# A minibinder for nucleoid-associated protein DD384_02910

The target, DD384_02910 from the Terrabacteria group: MNQMQQMLQQAQKMQRQLQKAHAELDTKEFTVEKAGLVTVVLTGDKKVKSISIDKDALNPDDAEMVQDTIIAAINEAIDQITEANNKIDEEITGRSGGLF

The starting binder, 66 residues long: MPPSARDRRRRLLRMLLEILEALRQILEEMRRRNGTPRRGRRLTAGERQILSQIEELEREIAIRRQ

The two are predicted to dock like this:
Amino acid sequence: MNQMQQMLQQAQKMQRQLQKAHAELDTKEFTVEKAGLVTVVLTGDKKVKSISIDKDALNPDDAEMVQDTIIAAINEAIDQITEANNKIDEEITGRSGGLF
Amino acid sequence: MPPSARDRRRRLLRMLLEILEALRQILEEMRRRNGTPRRGRRLTAGERQILSQIEELEREIAIRRQ
């Protein structure tokens, strides 16, 4: 009986730890710079916070290249966020050592 | 089965079911966060760890209900 109560408390603690870590991740900034010309910042909830483009990249002849670079930077930031989330989940569930 | 043993078994089963519910809520939240609408997705390491614990707990509950 006491062992099962400790297991329940451990599961509830893991839930609180995940909720806290996820909330912190959602506000964290992820910055990706590409080609020295484009910098994007996303928050961990996958919202784009800012895009910065060097004025030397604003030649009309380069518009398609700049668009592709922004897309790549955003997708890379999303991959970083996904990996950070997966690491949090793995570390916290692994830290509990298996409830059994 | 004597009544005192039935009471202990019932309390133990209730506790196991509460733990199971807590683990299922954790898995559901992970699944909400991990969604990728355009791909079939594989289980993450965290999801596998929680699912393994759920399956083990379900086996324990099944044994005690026999």
């Amino acid at each position: 009986m006491n062992q099962m109560q400790q297991m329940l408390q451990q599961a509830q603690k893991m839930q609180r730890q995940l909720q806290k870590a996820h909330a912190e991740l959602d506000t964290k900034e992820f910055t990706v710079e590409k080609a020295g010309l484009v910098t994007v910042v996303l928050t961990g909830d996958k919202k784009v916070k800012s895009i910065s483009i060097d004025k030397d990249a604003l030649n009309p002849d380069d518009a398609e290249m700049v668009q592709d670079t922004i897309i790549a930077a955003i997708n890379e930031a999303i991959d970083q966020i996904t990996e950070a989330n997966n690491k949090i989940d793995e570390e916290i569930t692994g830290r509990s050592g298996g409830l059994f | 089965m004597p009544p005192s043993a039935r009471d202990r078994r019932r309390r133990l089963l209730r506790m196991l079911l509460e733990i199971l519910e807590a683990l299922r809520q954790i898995l559901e939240e992970m699944r909400r966060r991990n969604g990728t609408p355009r791909r079939g997705r594989r289980l993450t390491a965290g999801e596998r760890q929680i699912l393994s614990q759920i399956e083990e707990l379900e086996r324990e509950i099944a044994i005690r209900r026999q």

## The site

The site is mostly helical. Binder helix 1 runs along a largely nonpolar stretch of the target (Met4, Met7, Leu8, Met14) and ends at a polar patch (His22, Asp26, Asn85). Binder helix 2 passes the target's Glu90 and Thr93 and reaches its tail at Leu99 and Phe100.

All structures and binding effects here are model predictions, and experiments might show something different. Each candidate carries swaps in the binder and is compared with the reference, the best design so far.

## M30K, Q53L and E56G

For this binder, M30K, Q53L and E56G are predicted to hinder binding severely. In the reference, binder Met30 lies against target Asp89, binder Gln53 hydrogen-bonds to the backbone of target Leu99, and binder Glu56 touches target Phe100. Leucine cannot form that bond, and glycine tends to loosen helices. The candidate has no reliable bound arrangement, however, so its contacts cannot identify a cause.

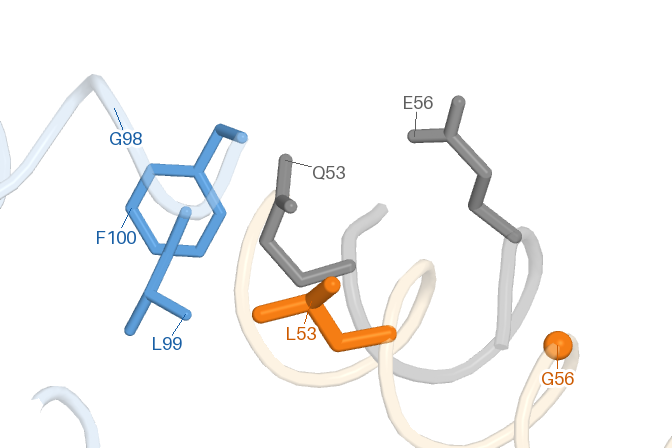
Q53L and E56G near target Gly98, Leu99 and Phe100, with old side chains in gray, new ones in orange and target residues in blue. Throughout, dashed lines are the polar contacts of just the one model drawn; some don't hold up in repeat predictions, and the text doesn't count them.

## L16T, L23Y and L57W

In silico, affinity with L16T, L23Y and L57W falls far below the reference. The three binder leucines meet target Met4, Leu99 and Phe100, respectively. Two become bulky aromatics and one becomes smaller and polar, which may spoil a close nonpolar fit. This is conjecture, since the candidate cannot be placed on the target with confidence.

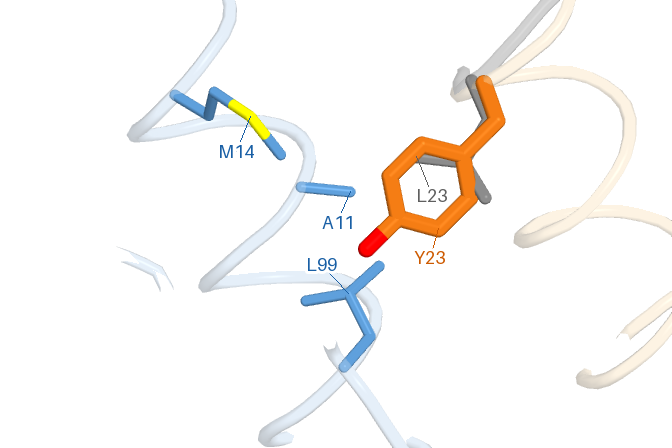
L23Y laid onto the reference's pose, near target Ala11, Met14 and Leu99.

## L12V and T44S

For binding to the target, L12V with T44S is predicted to be neutral. Both side chains shrink. Binder Val12 only grazes target Met4, and Ser44 in the binder's loop only grazes target Asn86, where their predecessors make fuller contact. These contacts appear to matter little.

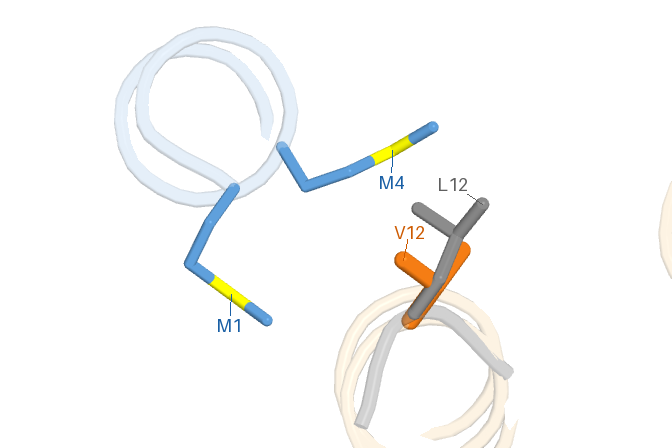
L12V beside target Met1 and Met4.

## Q49E and Q53E

For this binder, Q49E and Q53E are binding-neutral in the model. Glutamate adds charge while preserving glutamine's shape. Binder Glu49 still rests on target Thr93, and binder Glu53 keeps a hydrogen bond to the backbone of target Leu99, which may explain why so little changes.

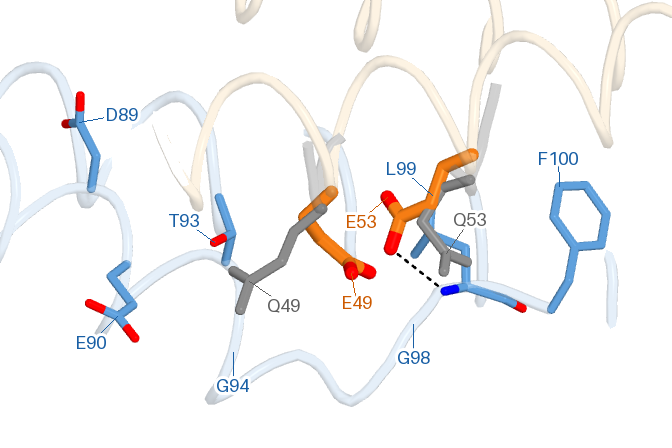
Q49E and Q53E near target Glu90, Thr93, Gly98 and Leu99.

## M15L, M30L and Q49T

With M15L, M30L and Q49T, computed affinity is on par with the reference. Binder Leu15 inherits methionine's contacts with target Met4, Gln5 and Leu8. Binder Leu30 stays against target Asp89 and also reaches target Leu18, while binder Thr49 remains on target Thr93. Leucine seems an adequate nonpolar substitute at both methionine positions.

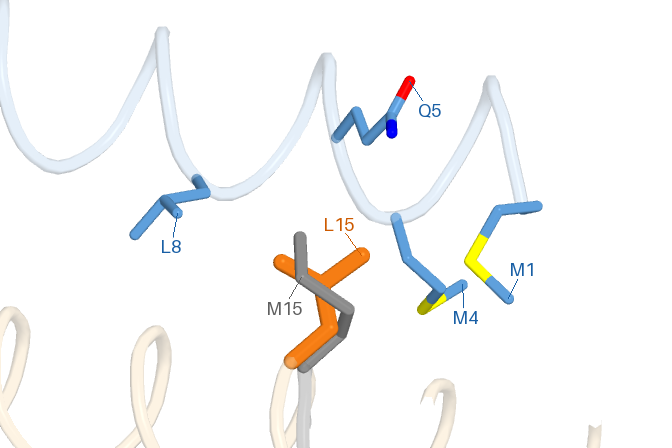
M15L beside target Met4, Gln5 and Leu8.

## M30T and R33E

For binding to the target, M30T with R33E is predicted to be highly detrimental. In the reference, binder Arg33 leans on target His22, forms a salt bridge with target Asp26 and hydrogen-bonds to target Asn85. Glutamate would set like charges together, and threonine shortens the binder side chain facing target Asp89. Charge reversal is a plausible cause, but no dependable complex emerges to check it against.

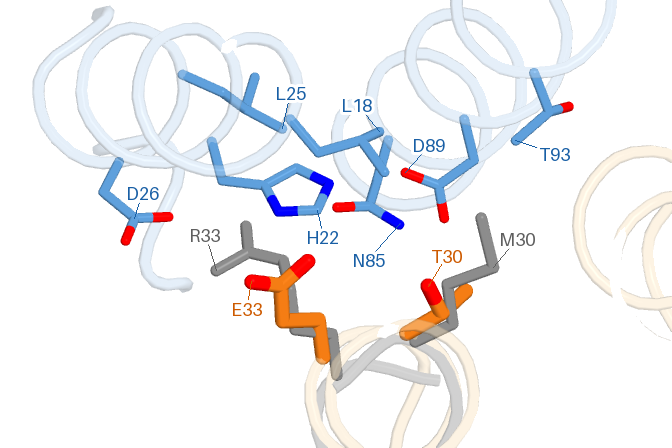
R33E and M30T laid onto the reference's pose, near target His22, Asp26, Asn85 and Asp89.

## M15V, I19W and Q53F

For this binder, M15V, I19W and Q53F are expected to hinder binding. Binder Val15 keeps target Met4 but loses target Gln5 and Leu8. Binder Trp19 extends isoleucine's reach to target Ala11, Leu99 and Phe100, while binder Phe53 touches the target's tail without glutamine's hydrogen bond. The broader contact of a large ring does not ensure a better design.

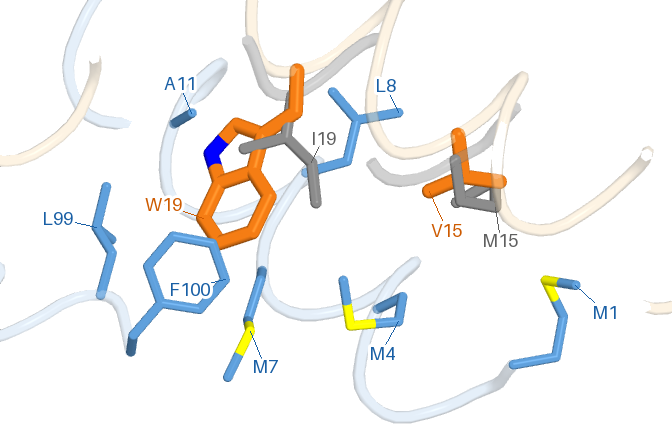
I19W and M15V near target Met4, Met7, Leu8 and Phe100.

## M30E and Q53M

In silico, affinity with M30E and Q53M declines sharply relative to the reference. Binder Glu30 places a negative charge close to target Asp89, where methionine is uncharged. Binder Met53 gives up the backbone hydrogen bond and lies against target Ser96 and Phe100. The bond from binder Gln25 to target Gln15 also disappears. Repulsion between the acids is the likeliest explanation.

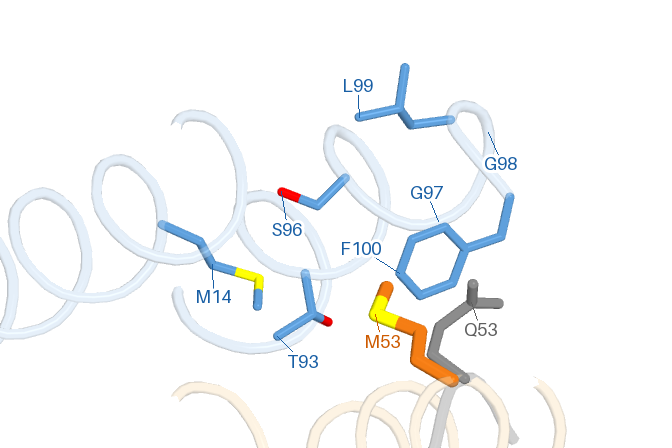
Q53M near target Ser96, Leu99 and Phe100.

## L13I, Q53M and E56S

For binding to the target, L13I, Q53M and E56S together are predicted to be beneficial, and all three carry forward into a new reference. Binder Met53 trades glutamine's hydrogen bond for contact with target Met14, Ser96 and Phe100. Binder Ser56 lets go of target Phe100, which now meets binder Ile19 and Leu23. Binder residue 13 has no stable target contact before or after.

A flexible nonpolar side chain may help gather the target's tail against the binder, though no swap is isolated here. Because Q53M appears in both, this result also points to M30E as the previous candidate's problem.

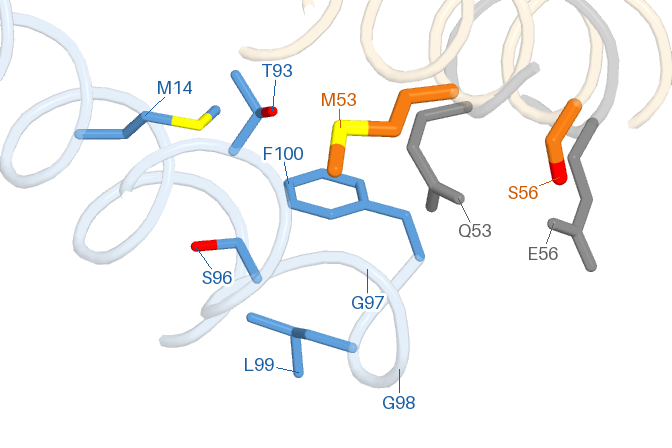
Q53M and E56S near target Met14, Ser96 and Phe100.

## L23I and I26F

For this binder, L23I and I26F are predicted to hinder binding greatly. Binder residue 23 shifts from target Phe100 to Ala11, and binder residue 26 leaves target Met14 and Gln15 for Leu18. Binder Gln25 loses its bond to target Gln15. Both replacements remain hydrophobic, so shape probably matters in this part of helix 1.

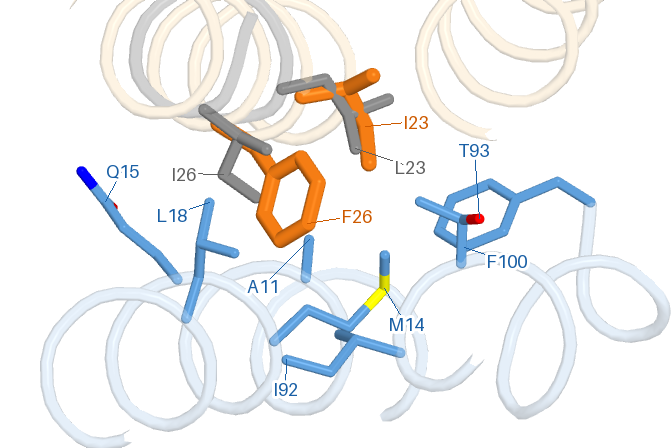
I26F and L23I near target Ala11, Met14, Gln15, Leu18 and Phe100.

## L16K and M53I

With L16K and M53I, computed affinity declines relative to the reference. Binder Lys16 still touches target Met4, but brings charge to a nonpolar contact. Binder Ile53 meets target Leu99 and Phe100 while losing target Met14 and Ser96, and target Phe100 parts from binder Ile19 and Leu23. The shorter, branched isoleucine may be unable to span the space methionine fills.

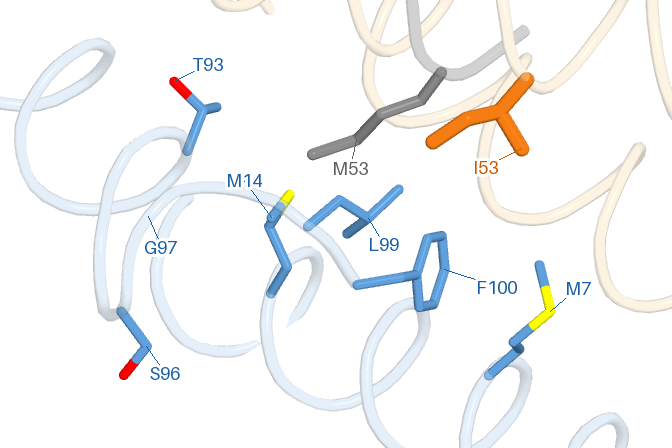
M53I near target Met14, Ser96, Leu99 and Phe100.

## L16V and R64I

For binding to the target, L16V with R64I is neutral in the prediction. Binder Val16 preserves leucine's contact with target Met4, suggesting that a smaller nonpolar side chain suffices. Binder Arg64 only brushes that same target residue, and Ile64 has no lasting contact, so little is lost.

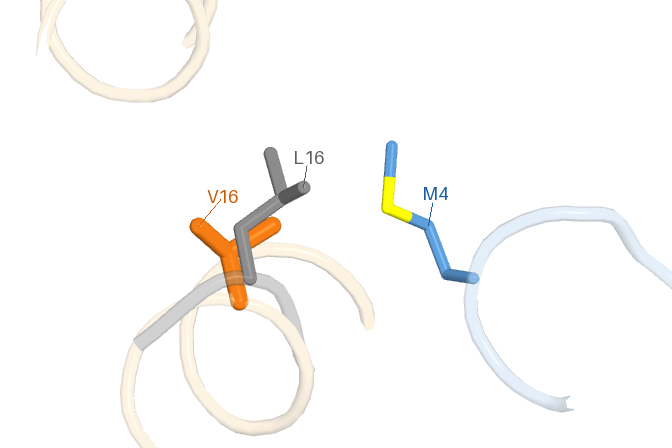
L16V beside target Met4.

## L16F, Q49D and L57I

For this binder, L16F, Q49D and L57I are predicted to be binding-neutral. Binder Phe16 stays on target Met4, and binder Asp49 adds a hydrogen bond to target Thr93. Binder Ile57 meets target Phe100, whereas leucine only skims target Met7. The new bond brings no net gain, perhaps because it replaces bonds to water.

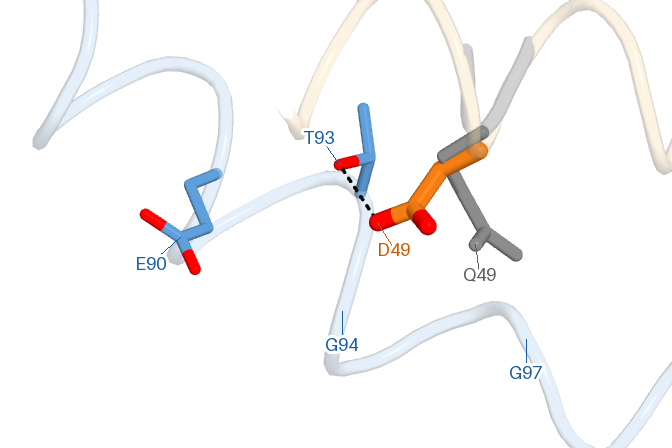
Q49D near target Glu90 and Thr93.

## L12W, E18G and I26L

In silico, affinity with L12W, E18G and I26L drops well below the reference. Binder Trp12 reaches target Met4 as well as Met1, and binder Leu26 adds target Leu18 to isoleucine's contacts. However, binder Gly18 nearly loses target Leu8, and the bond from binder Gln25 to target Gln15 breaks. Glycine may weaken helix 1, or leucine may disturb its neighbor Gln25; the contacts cannot separate these possibilities.

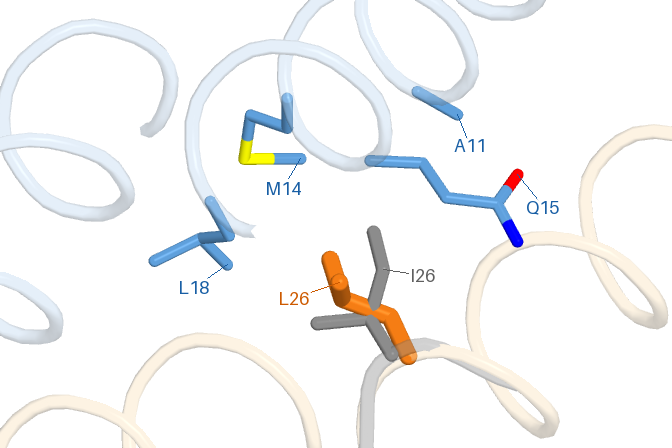
I26L near target Met14, Gln15 and Leu18.

## G46A and I50V

For binding to the target, G46A with I50V is expected to be detrimental. Binder Ala46 presses against target Asp89, Glu90 and Thr93, which glycine only skirts. Binder Val50 loses target Met14 and keeps just a light touch on target Thr93, while binder Met53 loses target Ser96. Adding a methyl group at one position and trimming the other may seat helix 2 less well.

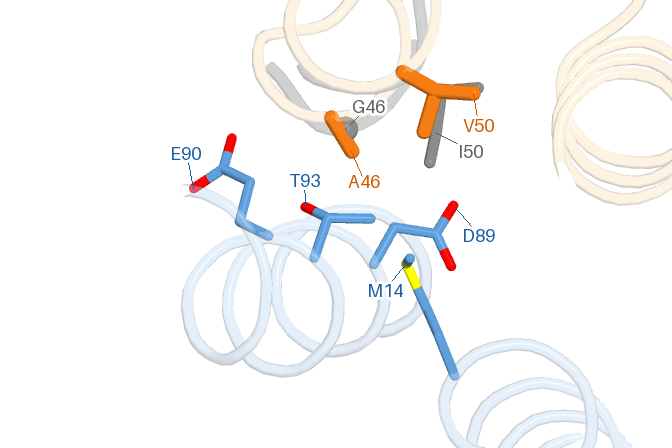
G46A and I50V near target Met14, Asp89, Glu90 and Thr93.

## L12E and I19T

For this binder, L12E and I19T are predicted to help binding, and both carry forward into a new reference. Binder residue 12 shifts from target Met1 to Met4. Binder Thr19 gives up target Met4, keeps target Met7, Leu8 and Phe100, and adds a hydrogen bond to the backbone of target Leu8. Threonine is branched like isoleucine, so it can offer a hydroxyl while retaining nonpolar contact. That may explain the gain, although L12E could contribute.

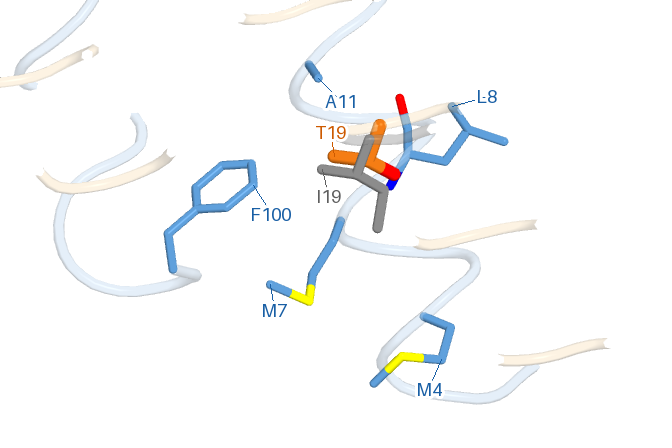
I19T near target Met7, Leu8 and Phe100.

## Q49T and E60M

With Q49T and E60M, computed affinity is level with the reference. Binder Thr49 keeps glutamine's contact with target Thr93. Binder Met60 reaches target Met7, where glutamate has no steady partner, but binder Met53 loses target Met14. The gain and loss may offset each other.

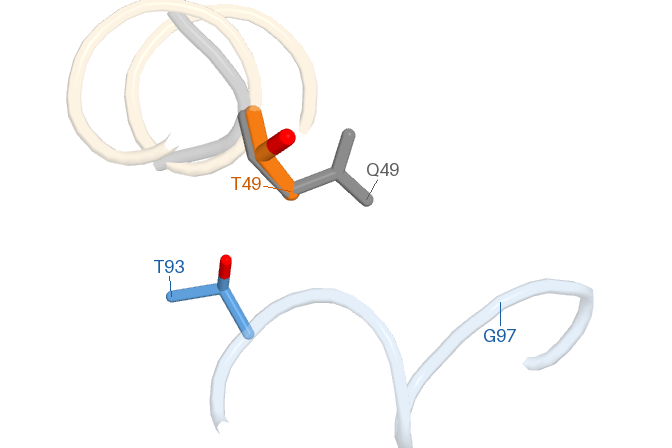
Q49T near target Thr93 and Gly97.

## L23Q and R33I

For binding to the target, L23Q with R33I is predicted to be strongly detrimental. Binder Gln23 loses target Phe100 and only brushes target Ala11 and Met14. Binder Ile33 touches target Asn85 but cannot supply arginine's hydrogen bond to it or the salt bridge to target Asp26. Each swap seems to mismatch its surroundings, putting a polar group among nonpolar residues or the reverse.

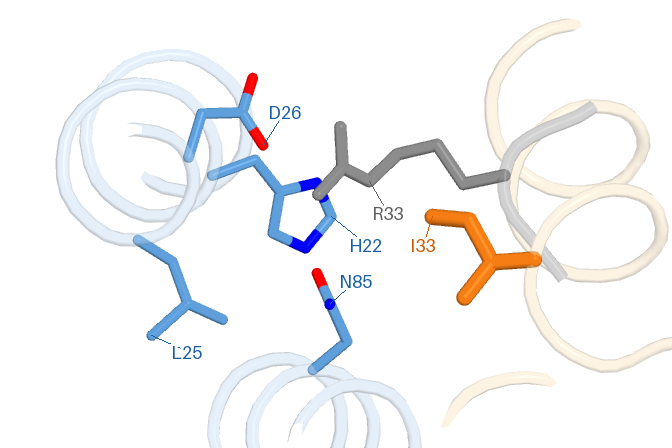
R33I near target His22, Asp26 and Asn85.

## The best design

The best design carries L12E, L13I, I19T, Q53M and E56S. Its predicted binding is far better than that of the starting binder, and its interface is modelled with confidence.

Its sequence: MPPSARDRRRREIRMLLETLEALRQILEEMRRRNGTPRRGRRLTAGERQILSMIESLEREIAIRRQ

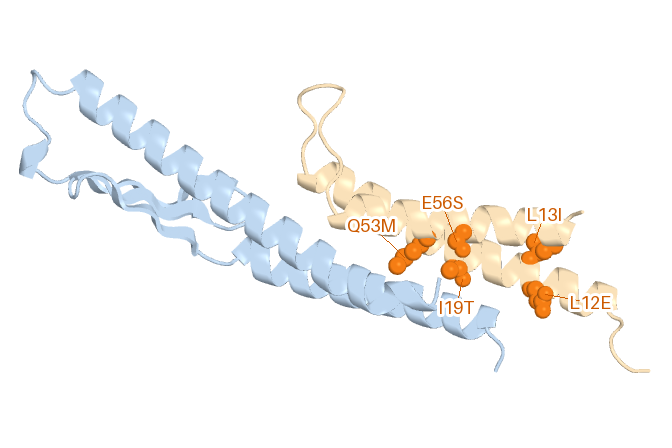
The whole final complex, with the target in pale blue, the binder in pale orange and side chains that differ from the start as orange spheres.

## What this target wants from a binder

The predictions favor a closely fitted nonpolar center, with binder Leu23, Ile26, Ile50 and Met53 around target Ala11, Met14 and Phe100. Beside it they favor binder Thr19, bonded to the backbone of target Leu8, and binder Gln25, bonded to target Gln15. At the polar patch they favor binder Arg33, paired with target Asp26 and Asn85. Binder position 30, facing target Asp89, suits methionine or leucine.

There is more freedom elsewhere: binder position 49 accepts several polar or acidic side chains, position 16 accepts nonpolar ones of varied size, and position 12 can be valine or glutamate.

The predictions argue against an acid at binder position 30, loss of Arg33, bulky rings at 19, 23 or 26, and new glycines in the helices. Because swaps are always tested in groups, each of these preferences remains an inference.